# Fitting a minibinder to a glutaredoxin-like protein

A tyrosine sits in a surface loop of this eukaryotic glutaredoxin-like protein, just past a helix bearing a tryptophan and a lysine. Our 67-residue minibinder is modelled against this patch with its second and third helices. Every structure and outcome here is computed, so even a plausible binding effect remains a prediction.

Target sequence: MCDASAEQRVSVTGSVYEGPPESPRVTLFTKADCTLCDKVKVVLKDCKESHPHSLSQIDITDPEHEDWWKRYKYDIPVLHLNGLYWTKHKLDMAAAGEALEAARNGSFKQQRGEPDASRLEH

Starting binder: SLAALLLSMSPSEAQDAFQEMMFELEEQEEQQGKSKKVKELRKEYIEAIDKVWEAEFERKKEAKKRG

The predicted pose of the binder on its target:
Amino acid sequence: MCDASAEQRVSVTGSVYEGPPESPRVTLFTKADCTLCDKVKVVLKDCKESHPHSLSQIDITDPEHEDWWKRYKYDIPVLHLNGLYWTKHKLDMAAAGEALEAARNGSFKQQRGEPDASRLEH
Amino acid sequence: SLAALLLSMSPSEAQDAFQEMMFELEEQEEQQGKSKKVKELRKEYIEAIDKVWEAEFERKKEAKKRG
Repeated sequence: MCDASAEQRVSVTGSVYEGPPESPRVTLFTKADCTLCDKVKVVLKDCKESHPHSLSQIDITDPEHEDWWKRYKYDIPVLHLNGLYWTKHKLDMAAAGEALEAARNGSFKQQRGEPDASRLEH
Repeated sequence: SLAALLLSMSPSEAQDAFQEMMFELEEQEEQQGKSKKVKELRKEYIEAIDKVWEAEFERKKEAKKRG
């Protein structure tokens, strides 16, 4: 039984890739060991060529991000687009393309359904 | 208990199991509306994963003290 990777926990907060200047900015709220978050990243990476954008991620387990943890802990992956809530849980390719195009055109709007874990149970 | 079961898994497995169970409850709620049973199960699942994360945070604190 090997625990080598568990001895040194590293935050996943940071830039994943940078798109062209002025392109849409996607923020993924995630943590280590989140398989669904990895699936969403694959979809976004597959969209890079057709719909250029920047991707960064925030590790909600970081002490600095306690407010995001309190809000999103039961619902990651959570995505923001240009600082506005976009979607949660999963992402399909067609929906990603539509949102990224709307963001490119300046027509993307805050979406409904933003989760808040503090409202589920005390 | 469910918490004991999730604690016996790797962190990735526990996270995946929790999310699958929560999505199934969400689907049930969409089809059948709100119910006392769904509310009770949601609370149970939330309490279980919270214990898993509490244990994970304690391991991080111990590793940081040593490193």

Each trial makes replacements in the binder and is compared with the baseline, the best design so far.

## Trial 1: P11->A/F23->I/I46->A/A63->E

Can several contacts manage with smaller side chains? P11 touches target D33, F23 meets target L36 and H89, and I46 meets target Y74 and L120. A63 has no steady partner.

Result: The variant is expected to be a weaker binder. The pose shifts and the contacts with target D33 (from position 11), L36 (from 23) and L120 (from 46) go, suggesting a cost in packing.

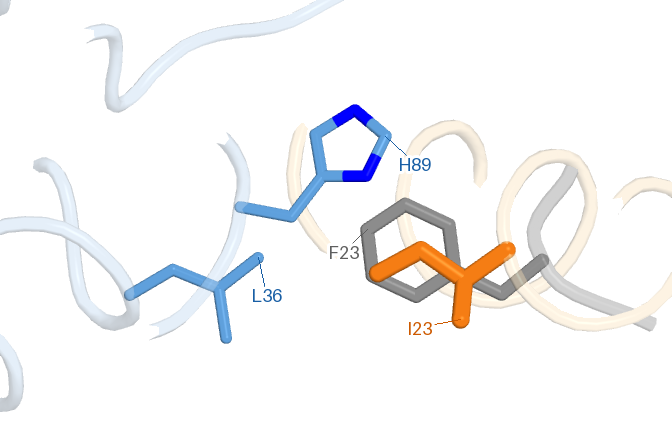
F23->I near target L36 and H89, with the old side chain gray, the new one orange and target residues blue. Dashes in these pictures mark polar contacts in a single prediction; the text follows the consensus of the predictions, so the two can differ.

## Trial 2: F18->Y/Q19->M/E56->G/F57->W

What happens when both helices change? F18 rests on target Y74, while Q19 touches target L36 and hydrogen-bonds to the I76 backbone. E56 pairs with target R9, and F57 is unengaged.

Result: The set is predicted to be strongly deleterious. No reliable pose emerges. Methionine cannot make glutamine's hydrogen bond and glycine can loosen a helix, but neither effect is isolated.

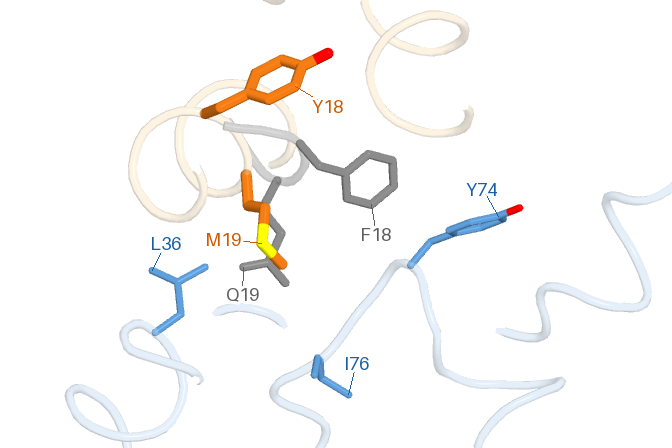
Q19->M and F18->Y near target L36, Y74 and I76.

## Trial 3: W53->L

Does helix 3 need its tryptophan? W53 lies against target W69, K73 and Y74.

Result: The leucine version is expected to be a stronger binder and becomes the baseline. L53 keeps those partners, while the pose shifts and binder F23 and E54 reach target K90 and K73, respectively. The compact side chain may let the helices settle more closely.

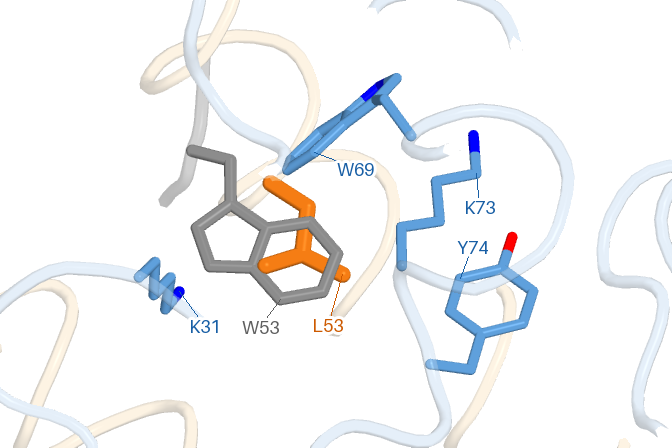
W53->L beside target W69, K73 and Y74.

## Trial 4: E26->H/E54->V/E56->Y/F57->W

Can glutamates give way to neutral residues? E54 bonds with target W69 and K73, E56 now pairs with target K31, and F57 touches target T61, E66 and W69. E26 lacks a steady contact.

Result: A much weaker binder is expected. Its placement is uncertain, and lost salt bridges or crowding by tryptophan could be responsible.

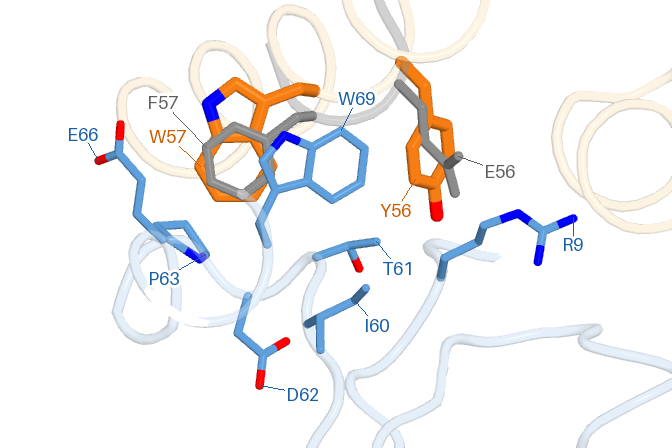
F57->W and E56->Y near target R9, T61, E66 and W69.

## Trial 5: F57->Y

How does one extra hydroxyl fare? F57 sits among target T61, E66 and W69.

Result: This replacement is predicted to be deleterious. Y57 loses target E66, and binder K61 leaves target P63. Although binder Q19 gains a backbone hydrogen bond, the hydroxyl seems to fit poorly here.

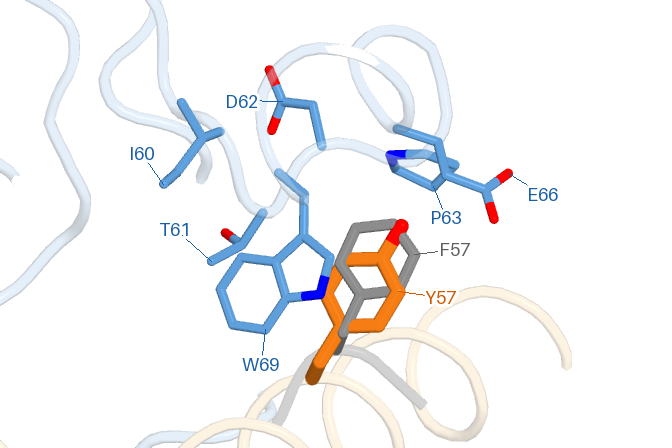
F57->Y among target T61, E66 and W69.

## Trial 6: Q19->Y/I46->Y/F57->Y

What do tyrosines do together? Q19 contacts target L36 and I76, I46 touches target Y74, and F57 meets target T61, E66 and W69.

Result: The combination is expected to be a weaker binder. Y19 keeps glutamine's contacts and Y46 adds target L120, but Y57 again loses target E66. Binder F18 and F23 also lose packing, perhaps displaced by the added bulk.

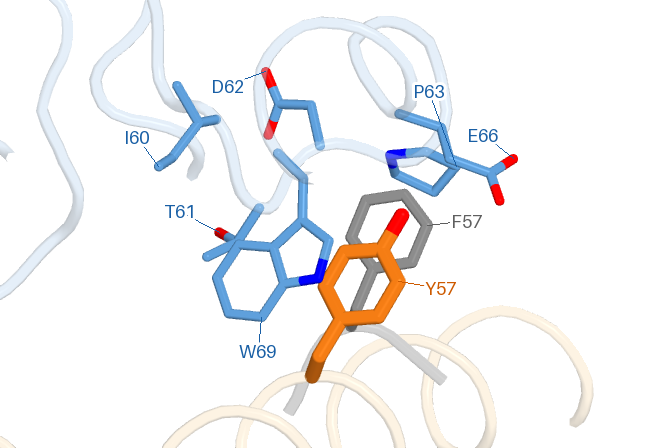
F57->Y near target T61, P63 and W69.

## Trial 7: D50->S/E54->N/E56->D/K61->M

How much do helix 3's charges matter? D50 bonds with target K73 and Y74, E54 with target W69 and K73, and E56 with target K31. K61 touches target P63.

Result: The prediction is strongly deleterious, with no dependable pose. Removing the acids facing target K73 is a plausible cause, though untested alone.

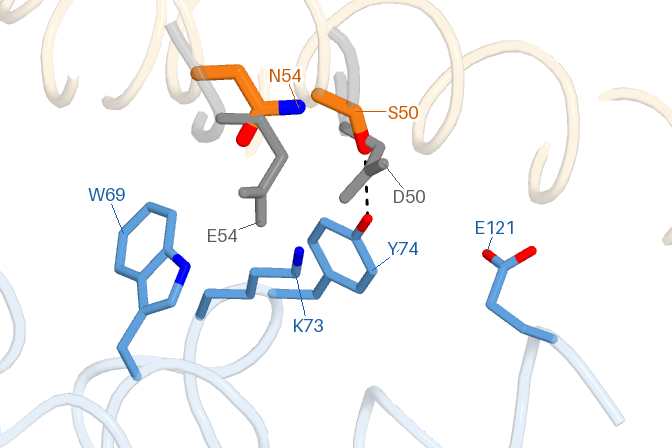
D50->S and E54->N near target W69, K73 and Y74.

## Trial 8: I46->Y

What does this tyrosine do alone? I46 leans on target Y74.

Result: The design is expected to be a weaker binder. Y46 reaches target L120 as well, but binder F23 loses target L36. Extra reach at one edge may disturb packing elsewhere.

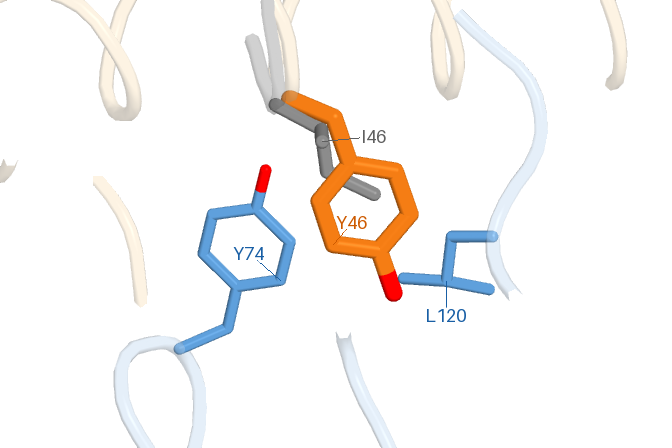
I46->Y beside target Y74 and L120.

## Trial 9: D16->N

Can an amide stand in for an acid? D16 hydrogen-bonds to target T35.

Result: Here the swap is predicted to be deleterious. N16 only grazes target T35 and L36, and binder S12 loses its bond to the target D33 backbone. In this setting, asparagine apparently fails to hold the loop.

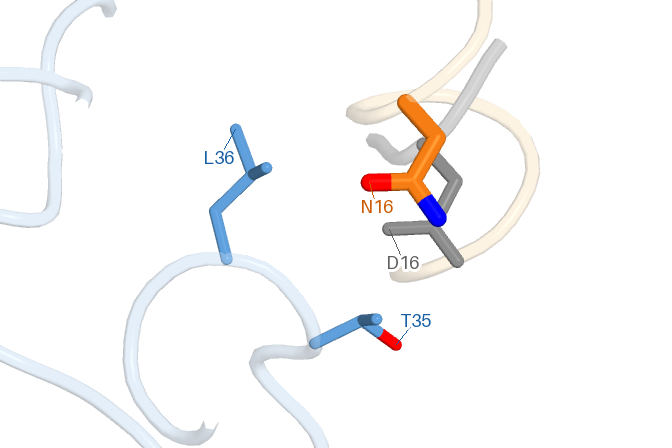
D16->N near target T35 and L36.

## Trial 10: D16->N/Q19->Y/E47->R/K64->R

How do earlier replacements behave in new company? D16 bonds to target T35, Q19 contacts target L36 and I76, and K64 meets target P63 and E64. E47 has no steady partner.

Result: This design is expected to be a stronger binder, and the whole set enters the baseline. N16 hydrogen-bonds to the backbone of target D33 and T35. Y19 bonds to the target K73 backbone and nestles against Y74 and I76. R64 keeps lysine's partners, while R47 remains free. Since D16->N fares poorly alone, its effect probably depends on its neighbors, but no single replacement can take the credit.

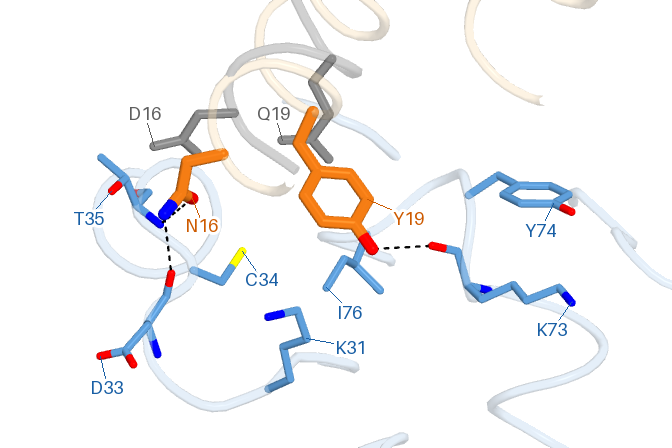
Q19->Y and D16->N near target D33, T35, K73, Y74 and I76.

## Trial 11: Y19->W/E30->D/L53->D

Will the center take a larger ring and an acid? Y19 engages target K73, Y74 and I76, L53 touches target W69 and Y74, and E30 pairs with target K90.

Result: These replacements are predicted to be strongly deleterious. The model finds no convincing pose. Burying aspartate against aromatic rings is a likely cost, and tryptophan lacks tyrosine's hydroxyl.

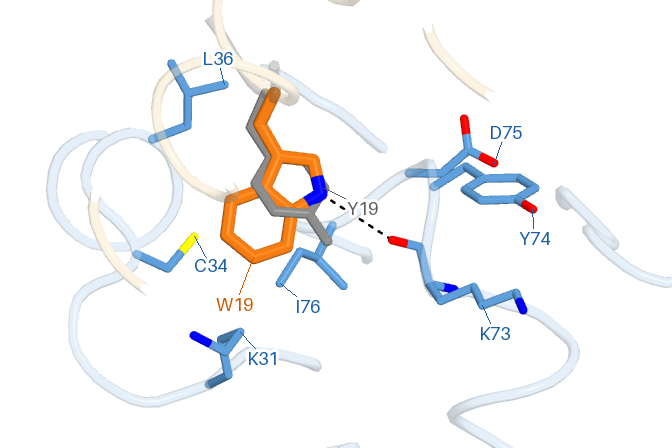
Y19->W near target K73, Y74 and I76.

## Trial 12: F23->P/E27->W/D50->H/R64->N

What about changes spread across the interface? F23 meets target L36, H89 and K90, and E27 also touches that lysine. D50 bonds to target Y74, while R64 contacts target P63 and E64.

Result: The variant is expected to be a much weaker binder. P23 retains only target H89, W27 loses contact, and N64 forfeits the salt bridge. H50 keeps the hydrogen bond without the packing. Proline may also distort helix 2.

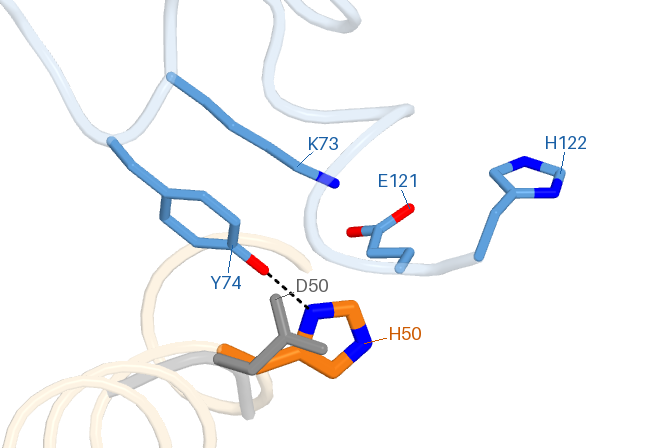
D50->H near target K73 and Y74.

## Trial 13: L6->F/Q15->M/E26->Q

Does a less polar binder suit the site? Q15 hydrogen-bonds to target K31, E26 touches target H89, and L6 makes no steady target contact.

Result: The set is predicted to be beneficial and is carried forward. M15 lies against target K31, Q26 keeps target H89, and F6 stays out of contact. Binder L53 regains target K73 as binder E54 loses its salt bridge there. Better packing may contribute, but the contacts single out no cause.

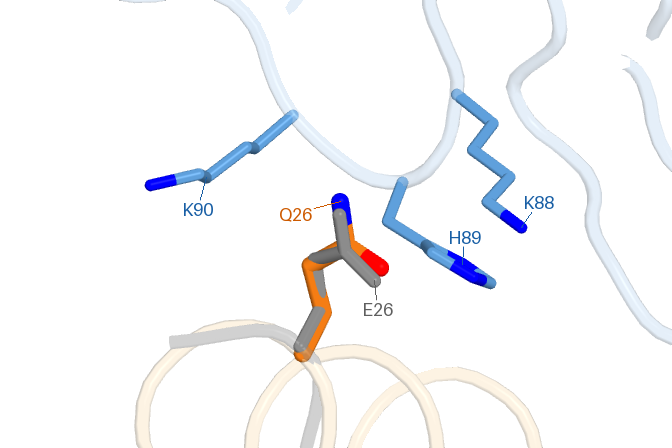
E26->Q near target K88, H89 and K90.

## Trial 14: L53->Y

How does a ring at position 53 compare now? L53 contacts target W69, K73 and Y74.

Result: Tyrosine is predicted to be neutral, so leucine stays. Y53 adds a bond to the target K73 backbone, but the pose shifts and binder F57 loses target T61 and E66. Gains and losses may cancel.

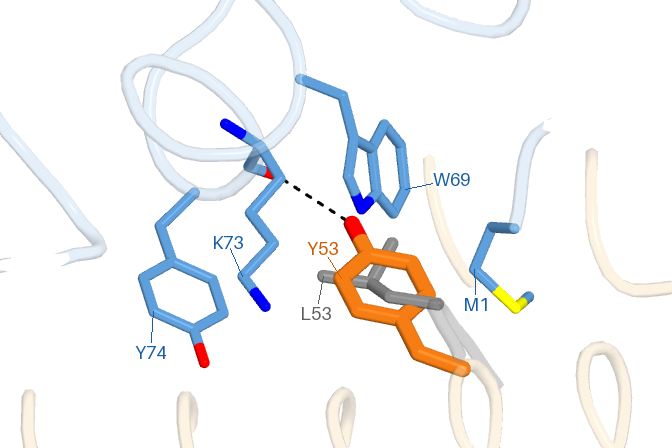
L53->Y beside target W69, K73 and Y74.

## Trial 15: E30->Q

What is this charge worth? E30 forms a salt bridge with target K90.

Result: Binding is expected to be about the same, and the baseline stands. Q30 scarcely reaches the lysine, suggesting the bridge contributes little.

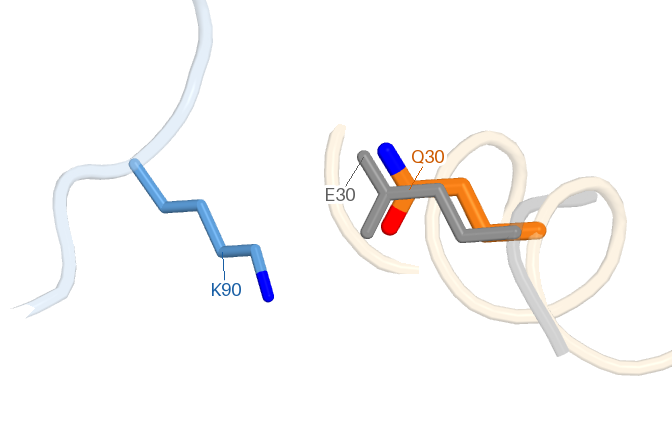
E30->Q near target K90.

## Trial 16: S12->T

Does an added methyl matter? S12 only brushes target K31 and D33.

Result: The replacement is predicted to be neutral and is not kept. T12 just skims target D33, probably too lightly to matter.

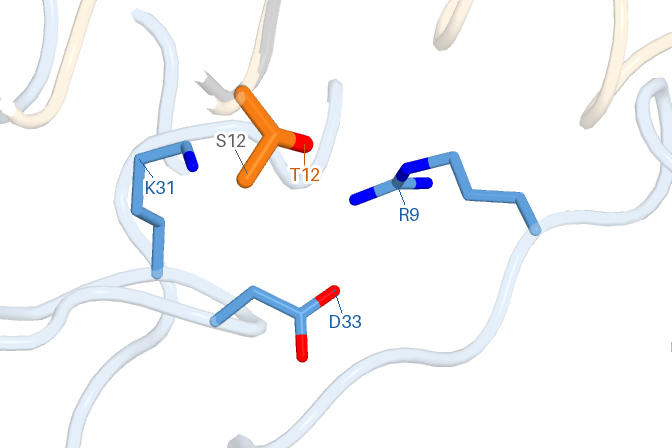
S12->T near target K31 and D33.

## Trial 17: A63->E

How does an acid fare at the rim? A63 makes glancing contact with target E7.

Result: Predicted binding hardly changes, leaving alanine in place. E63 has no steady partner and presumably faces water.

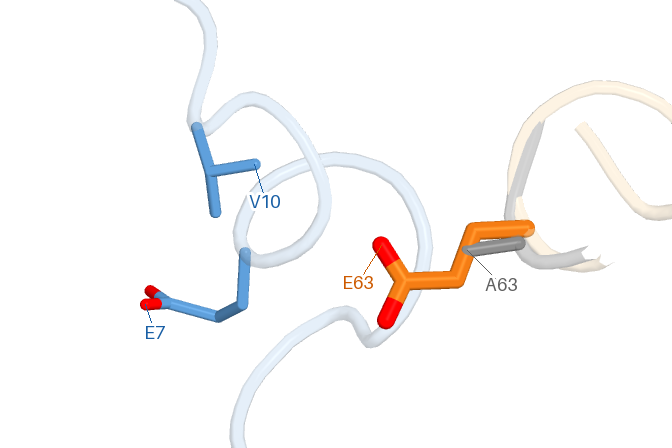
A63->E near target E7 and V10.

## Trial 18: N16->M

Can packing substitute for hydrogen bonds? N16 bonds to the backbone of target D33 and T35.

Result: Methionine is predicted to be strongly deleterious. M16 touches target T35 and L36, but the pose shifts and binder Y19 loses its hold on target K73 and Y74. The polar contact at position 16 appears to keep helix 2 aligned.

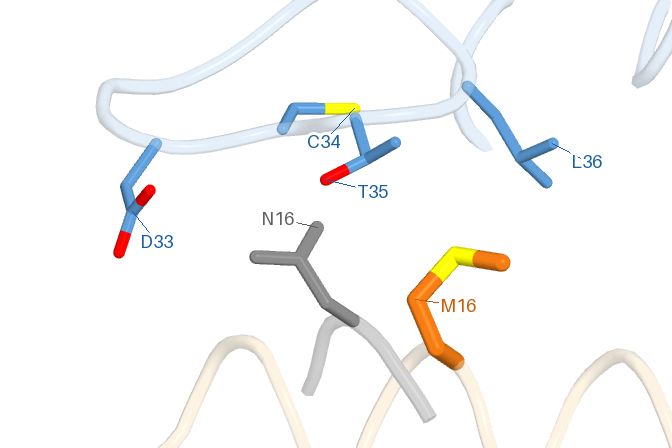
N16->M near target D33, T35 and L36.

## Trial 19: E20->F/E30->M/R64->Y

Can the rim trade charge for bulk? E20 grazes target L36 and K39, E30 pairs with target K90, and R64 meets target P63 and E64.

Result: The set is predicted to be neutral and is not adopted. F20 brushes target L36, M30 rests on target K90, and Y64 meets target V10 and P63. Packing may offset the lost salt bridges.

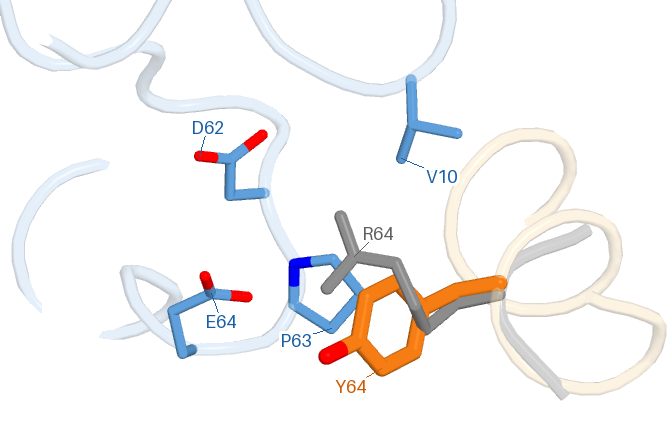
R64->Y near target V10, P63 and E64.

## The final design

The best design comes from trial 13 and carries L6->F/Q15->M/D16->N/Q19->Y/E26->Q/E47->R/W53->L/K64->R. It is expected to be a much stronger binder than the start, with a confidently modelled interface.

Final binder: SLAALFLSMSPSEAMNAFYEMMFELQEQEEQQGKSKKVKELRKEYIRAIDKVLEAEFERKKEARKRG

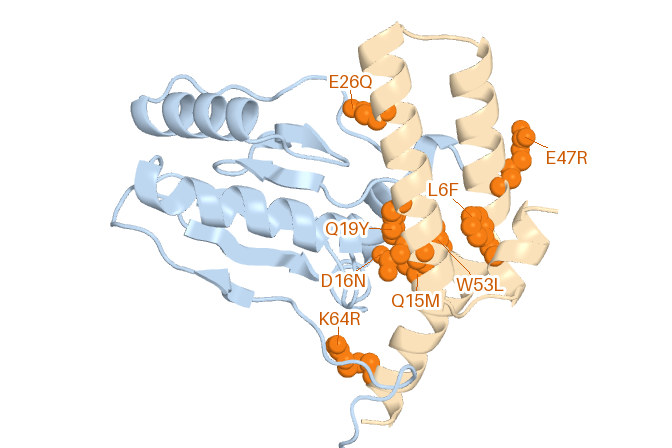
The final complex, with the target pale blue, the binder pale orange and side chains that differ from the start as orange spheres.

## What this target wants

The predictions favor surrounding target Y74 with binder F18, Y19, I46, I49 and L53, while binder D50 supplies a hydrogen bond. At position 53, leucine beats tryptophan and roughly ties with tyrosine. Binder F23 spans target L36, H89 and K90, and binder F57 covers target T61, E66 and W69.

Position 16 favors a small polar side chain that bonds to the target around T35. Asparagine succeeds there in the set that includes binder Y19, but not alone. Binder positions 12, 30 and 63 tolerate the changes tried.

The predictions argue against tyrosine at binder 46 or 57 and methionine at 16. On the less certain evidence of combined replacements, also avoid an acid at 53, proline at 23, and stripping several charges from helix 3 at once.